The target is a bacterial stress-response A/B barrel domain-containing protein. Its binding site is largely helical, offering a mix of charged and nonpolar side chains, with loops alongside. The binder is a nanobody, numbered sequentially along its chain. All structures and outcomes here are computational predictions, assessed at the interface rather than measured.

Target sequence: MSGPIRHIVMWRLRAETPAERTTARLKVKTLFEGLKGRIDGLTHIEVGLDVSDVDYACDVVLVSEFTSCAALKAYASHPEHLRVREELGDIRIGRFQVDYPVRAEAGA

Starting nanobody: QVQLVESGGGLVQAGGSLRLSCVVSGSDFSKSDFGWYRQAPGKQRELVAAIFGLGPTYYVDSVKGRFTISKDNAKKTVYLQMNSLKPEDTADYFCNLFTLKGKSIEVWGQGTQVTVSS

Modelled complex:
């Protein structure tokens, strides 16, 4: 796949109190958004925090875009990304993911 | 046993500055996550700023650019530098500590009052 790829990951986080949940969510947001400008081929990154409060909601969603499938693969092993994973340790206890091609908007 | 002791609160005029301190004992300070929360009368306690493990920080929008969270590992102390204070910053300020990796630990201090007069 040669065009832009959108990489969407939702996580459930380990937390026993509201304050612990707030801290865990913000840690994921801060660490992943801190990758802006540090990963070749990463053109968009944001972490959303759930506001629905329904029992089946995940805690956070990573919304990211890469220039290509190759860039996304390189991201998985990038030192800056690995540093984020190490810092988060075992707080991510559930994961759901969709990667999909982004339709080109140029000349549309 | 982990203990957190806040200090540095007081009365200050709008536009002024205060530096809050939170001294931590009995923890692996350098790997812990810390936050400053505040609670105004009649309101719920809310996060103001956080500092995670090796340094990344987070601020709520209402204080971004005015407040700075930092820590000194040698002194086991977390700071909140508060500049350009506004009357709406008036609250009890609480330091907290989380160890989120592995076994969870959550600890709170007793709070320190900040009053900003107009």

At the outset, the nanobody's CDR1 and CDR2 loops meet the target around L26 to L31, while CDR3 lies across R14 to A24 and reaches D90. Each variant is made from the running best and compared with it.

## Variant 1: S104R

Where does S104R, in CDR3, stand relative to the starting design in binding the target?

Prediction: Ahead. The serine hydrogen-bonds to target E20, whereas arginine forms salt bridges with both E16 and E20 and packs against R14 and E16. Pairing with two acids apparently outweighs the like charge of target R14. This becomes the running best.

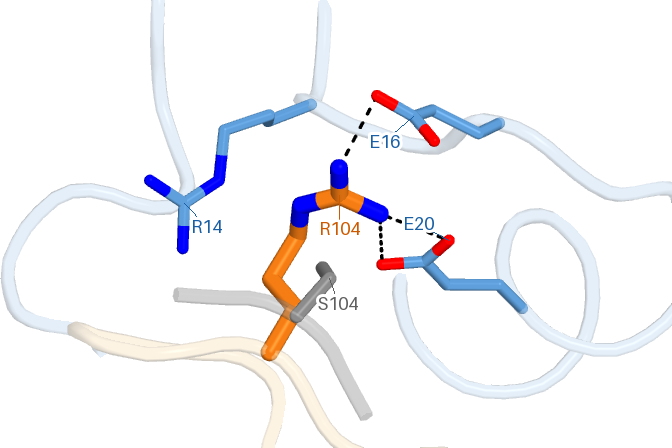
S104R near target R14, E16 and E20, with the old side chain gray, the new one orange and target residues blue. Here and below, any dashes link polar atoms that lie close in one sampled model; only those that persist from model to model count as bonds in the text.

## Variant 2: I105V

Does I105V, in CDR3, strengthen binding?

Prediction: No, binding stays about the same. Neither side chain keeps a steady hold on the target, so removing one carbon probably matters little. Isoleucine stays.

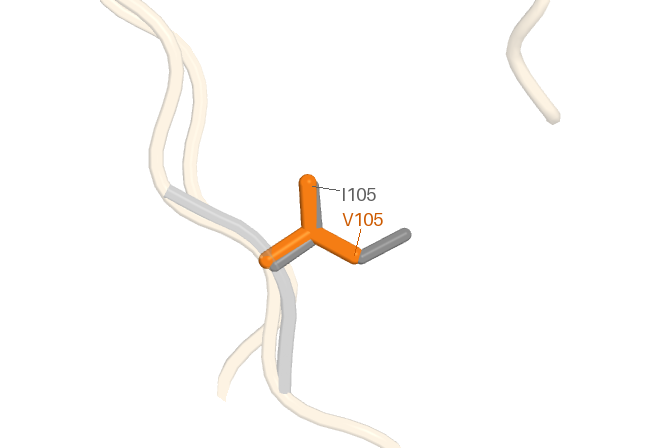
I105V, with no target residue close enough to draw.

## Variant 3: L54G and P56A

Do L54G and P56A, both in CDR2, improve, impair or maintain binding?

Prediction: They likely improve it. Leucine 54 only grazes target E87, while glycine makes a backbone hydrogen bond to it. Alanine 56 gives up most of proline's contact with target L31, and binder L100 loses its contacts with R14, T23 and A24. Smaller residues may let CDR2 settle against E87, though neither replacement can be credited alone. Both join the running best.

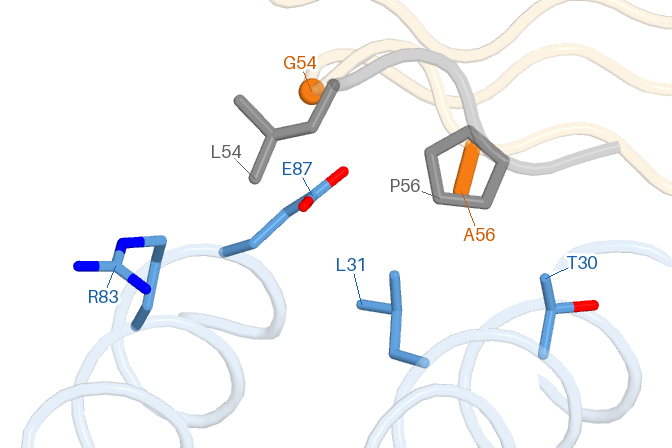
L54G and P56A near target T30, L31, R83 and E87.

## Variant 4: D33Y and F52S

What is your best estimate for D33Y in CDR1 with F52S in CDR2: stronger, weaker or preserved binding?

Prediction: Much weaker. The aspartate forms a salt bridge with target K27, and the phenylalanine lies against L26, K27 and T30. With both replaced, the binder cannot be placed reliably, and this pair cannot tell us which loss matters more.

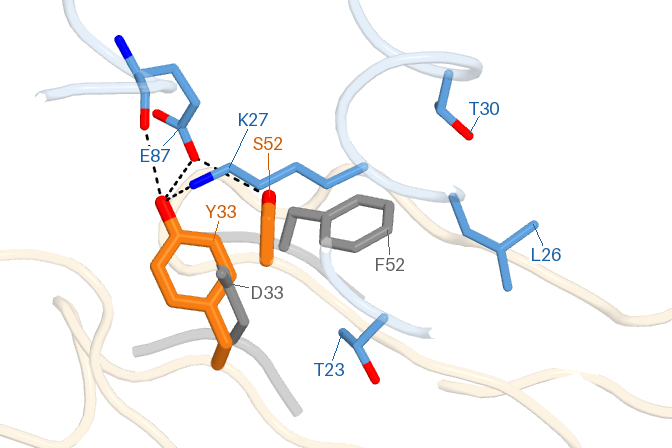
D33Y and F52S with target T23, L26, K27, T30 and E87.

## Variant 5: F52I and Y58F

Is binding diminished by F52I and Y58F in CDR2?

Prediction: Yes. Isoleucine 52 still meets target K27 and T30 but misses L26, which position 58 continues to touch. Binder G54 also loses its hydrogen bond to E87. Poorer coverage of the helix is a plausible cause, but the two replacements are not separated.

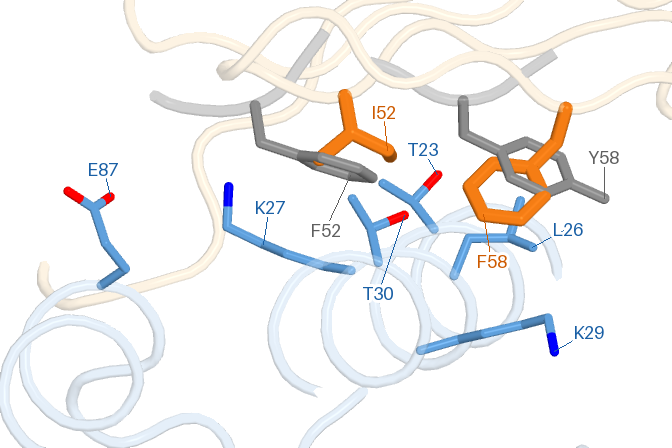
F52I and Y58F near target T23, L26, K27, K29, T30 and E87.

## Variant 6: D33G and T57N

Where does D33G, combined with T57N in CDR2, stand against the running best?

Prediction: Far behind, with no dependable binding pose. Glycine cannot make the salt bridge to target K27, while threonine 57 only brushes T30 to begin with. The lost charge is the likelier cause, although this is an inference.

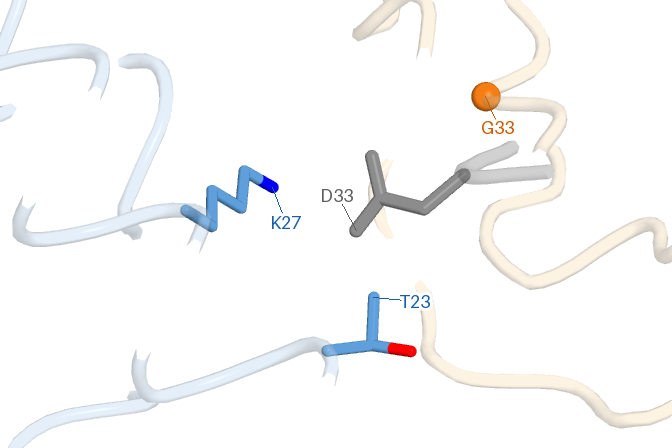
D33G with target T23 and K27.

## Variant 7: G102L

Does G102L, in CDR3, strengthen binding?

Prediction: No, binding weakens. Glycine has no steady contact in the running best, and leucine merely skims target R14 and D90. Binder L100 even regains T23 and A24, so the contacts do not explain the decline. The loop may need glycine's flexibility.

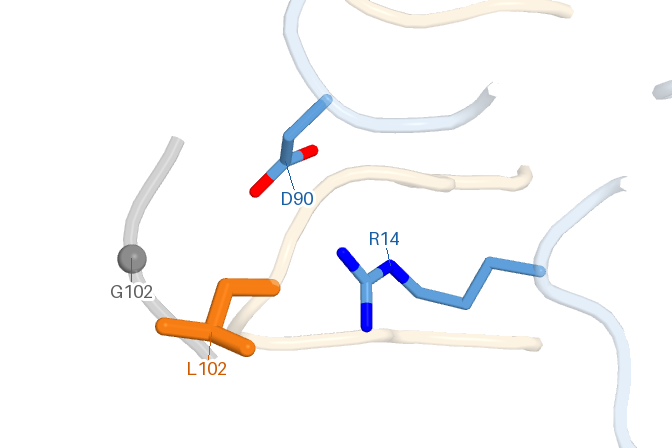
G102L near target R14 and D90, with the old binder laid onto the new pose.

## Variant 8: D33N

Does D33N improve, impair or maintain binding?

Prediction: It likely impairs it severely. Asparagine has nearly the shape of aspartate and still rests against target K27, but a neutral hydrogen bond replaces the salt bridge. This single replacement points to the negative charge as what matters.

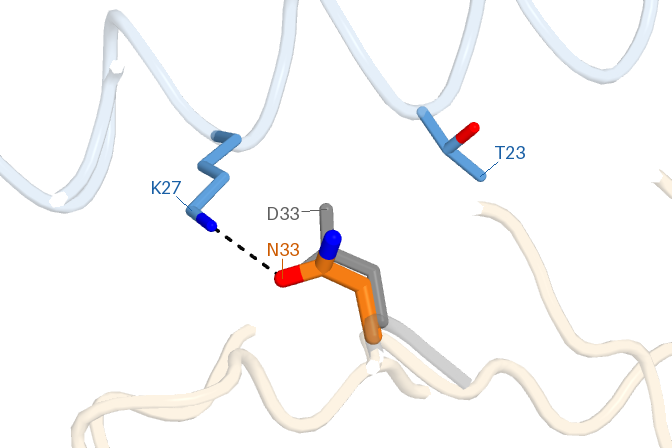
D33N beside target T23 and K27.

## Variant 9: F98H and L100K

Would you expect F98H and L100K, in CDR3, to strengthen, weaken or preserve binding?

Prediction: They preserve it. Histidine keeps the ring's packing against target A19, E20 and T23 and adds a hydrogen bond to T23. Leucine 100 grazes target E87, and lysine does little more, brushing E86 and E87 without a salt bridge. Neither is carried forward.

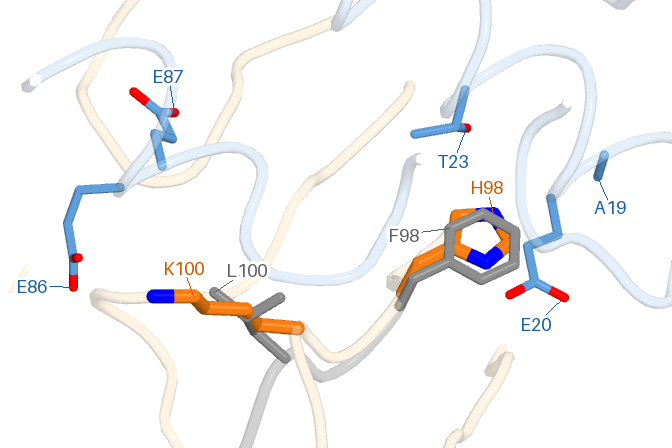
F98H and L100K near target A19, E20, T23, E86 and E87.

## Variant 10: F52Q

Is binding diminished in the F52Q variant?

Prediction: Yes, greatly, and no reliable pose emerges. A flexible, polar glutamine is probably a poor substitute for a flat ring lying across target L26, K27 and T30.

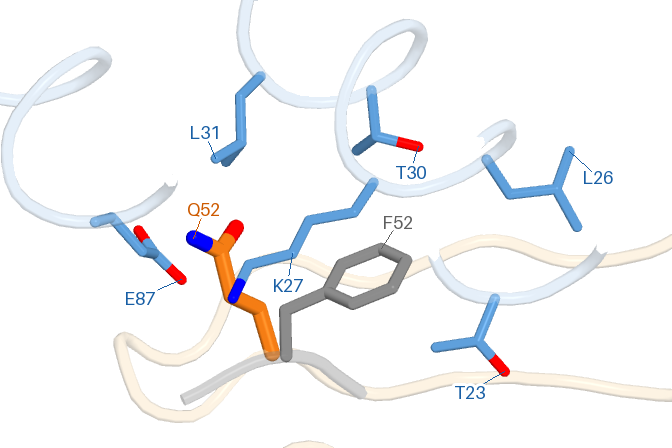
F52Q with target T23, L26, K27, T30, L31 and E87, the variant laid onto the earlier design's pose.

## Variant 11: G54A

Where does G54A stand relative to the running best?

Prediction: Level with it. The backbone hydrogen bond to target E87 survives, so there seems to be room for a methyl group. New backbone bonds from binder G53 to E87 and from L100 to R14 bring no clear benefit. Glycine stays.

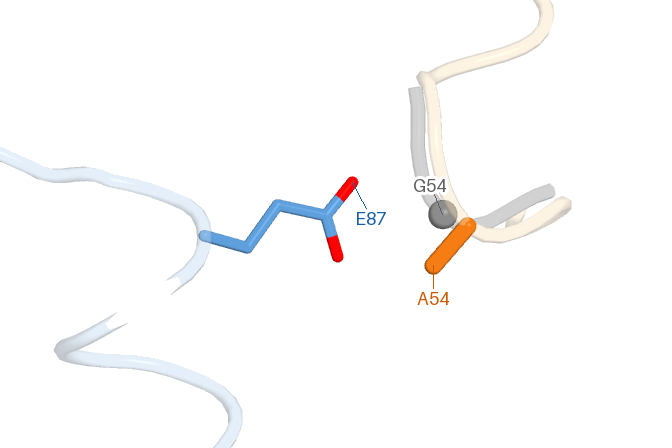
G54A beside target E87.

## Variant 12: D33L

Does D33L strengthen binding?

Prediction: No, binding becomes far weaker. Leucine abandons target K27 for T23, and binder F52 slips off L26. Hydrogen bonds gained elsewhere do not compensate, which again suggests that K27 needs an acidic partner.

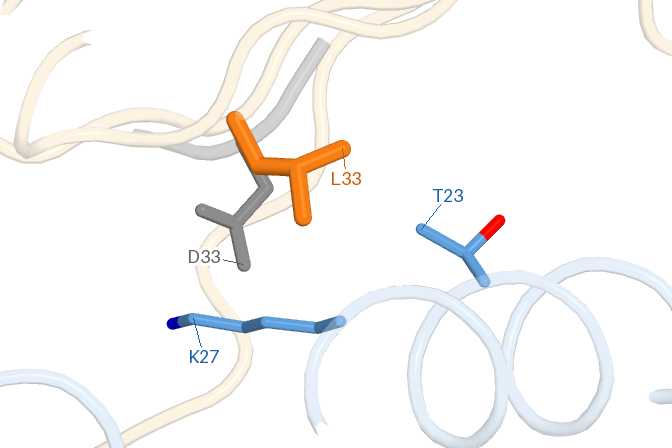
D33L near target T23 and K27.

## Variant 13: K101G

Does K101G, in CDR3, improve, impair or maintain binding?

Prediction: It likely improves it. The lysine has no steady partner in the running best, and glycine only skims target R14, D90 and I91. Its neighbors change more: binder L100 packs against T23 and A24, and G102 makes a backbone hydrogen bond to D90. Removing a long side chain may let the loop sit closer. This becomes the running best.

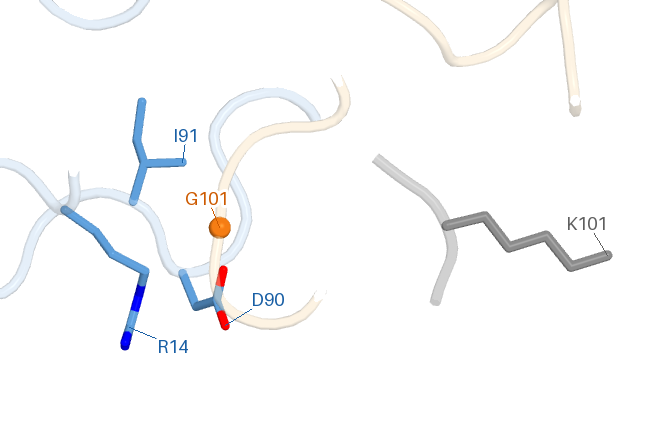
K101G near target R14, D90 and I91, with the old binder laid onto the new pose.

## Variant 14: F98L and R104S

What is your estimate for F98L with R104S: stronger, weaker or preserved binding?

Prediction: Much weaker. Leucine 98 keeps target T23 but loses A19 and E20, and serine 104 forfeits both salt bridges, to E16 and E20. Binder G102 and E106 lose hydrogen bonds too. Variant 1 suggests that the missing arginine contributes, but the leucine's share is unknown.

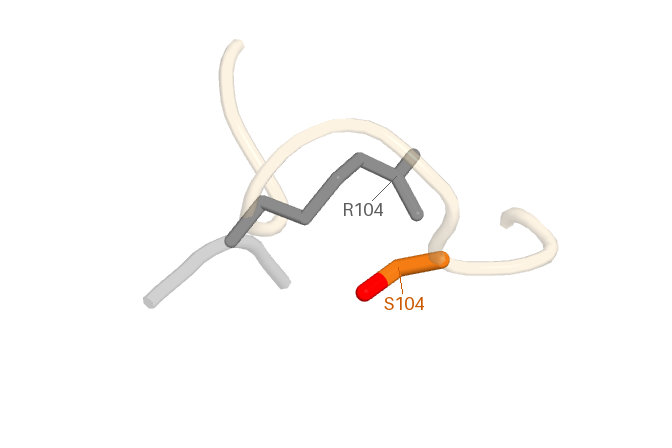
R104S, with the old binder laid onto the new pose and no target residue close enough to draw.

## Variant 15: F52S

Is binding diminished by F52S alone?

Prediction: Yes, sharply, leaving no trustworthy pose. Serine is presumably too small and polar to cover target L26, K27 and T30. This replacement could by itself account for the outcome of variant 4.

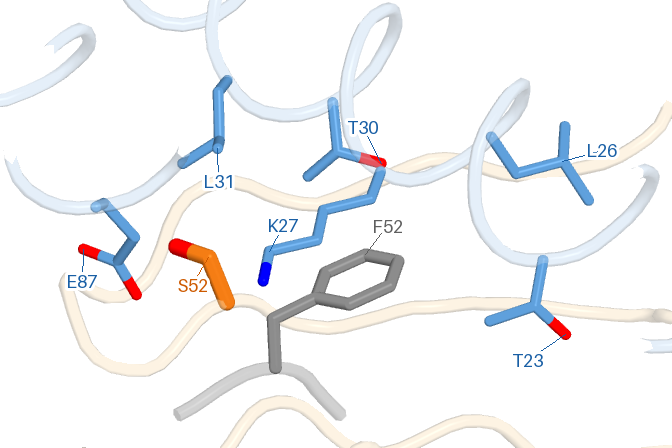
F52S with target T23, L26, K27, T30, L31 and E87.

## Variant 16: E106S

Where does E106S, in CDR3, stand against the running best?

Prediction: Behind. Glutamate packs against and hydrogen-bonds to target T17, while the shorter serine holds on to nothing. Binder D33, F52 and F98 also lose some packing. The T17 contact seems worth the cost of a like charge near target E20.

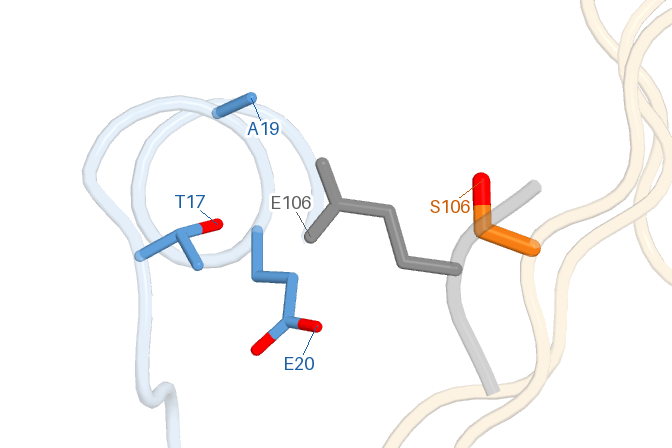
E106S near target T17, A19 and E20.

## Variant 17: E106M

Does E106M strengthen binding?

Prediction: No, binding gets much weaker. Methionine packs against target E20 instead of bonding to T17, while binder F98 loses A19 and E20, and F52 loses L26. Length alone appears insufficient: the position seems to need a polar tip that reaches T17.

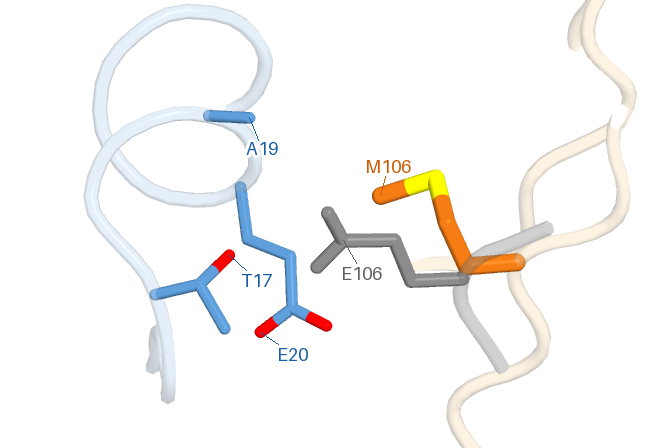
E106M near target T17, A19 and E20.

## Variant 18: F52W and G54P

Do F52W and G54P improve, impair or maintain binding?

Prediction: They likely impair it heavily. Tryptophan keeps target L26, K27 and T30 and adds a hydrogen bond to T23. Proline, which has no backbone NH, touches E87 but loses the hydrogen bond. A stiffened loop or an oversized ring could be responsible, and the pair does not distinguish them.

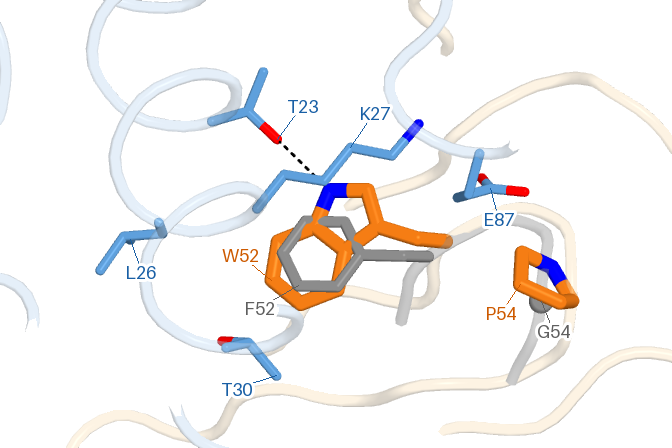
F52W and G54P near target T23, L26, K27, T30 and E87.

## Variant 19: G101S

Would you expect G101S to strengthen, weaken or preserve binding?

Prediction: It preserves it. Where glycine skims the target's loops, serine rests against G89. Binder L100 and G102 gain backbone bonds to R14, while R104 shifts some packing from E20 to R14. A small side chain seems tolerated, and glycine stays.

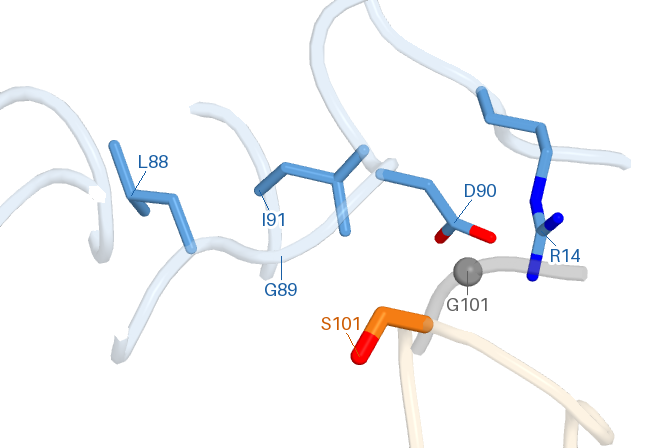
G101S near target R14, L88, G89, D90 and I91.

## What this target wants

The best design overall is variant 13, carrying L54G, P56A, K101G and S104R. It is predicted to bind far better than the starting nanobody, with a confidently modelled interface.

Its sequence: QVQLVESGGGLVQAGGSLRLSCVVSGSDFSKSDFGWYRQAPGKQRELVAAIFGGGATYYVDSVKGRFTISKDNAKKTVYLQMNSLKPEDTADYFCNLFTLGGKRIEVWGQGTQVTVSS

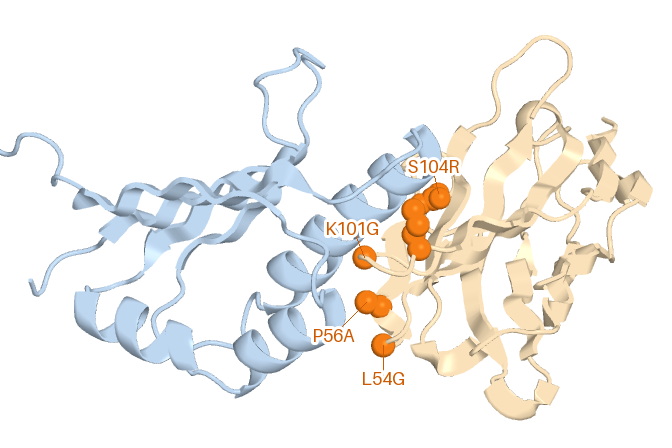
The whole final complex, with the target pale blue, the binder pale orange and side chains that differ from the start as orange spheres.

The predictions favor aspartate at binder position 33 to pair with target K27, and phenylalanine at 52 to cover L26, K27 and T30. In CDR3, they favor arginine at 104 for target E16 and E20, and glutamate at 106 for T17. A ring at 98 spans target A19, E20 and T23, while binder Y58 and W108 add packing on L26 and A19 respectively.

Where the loops approach the target, the predictions favor small residues: glycine or alanine at binder position 54, whose backbone bonds to E87, glycine or serine at 101, and glycine at 102, whose backbone bonds to D90. They argue against neutralizing position 33, putting a polar, non-aromatic side chain at 52, giving up the T17 bond from 106, or adding bulk at 101 and 102.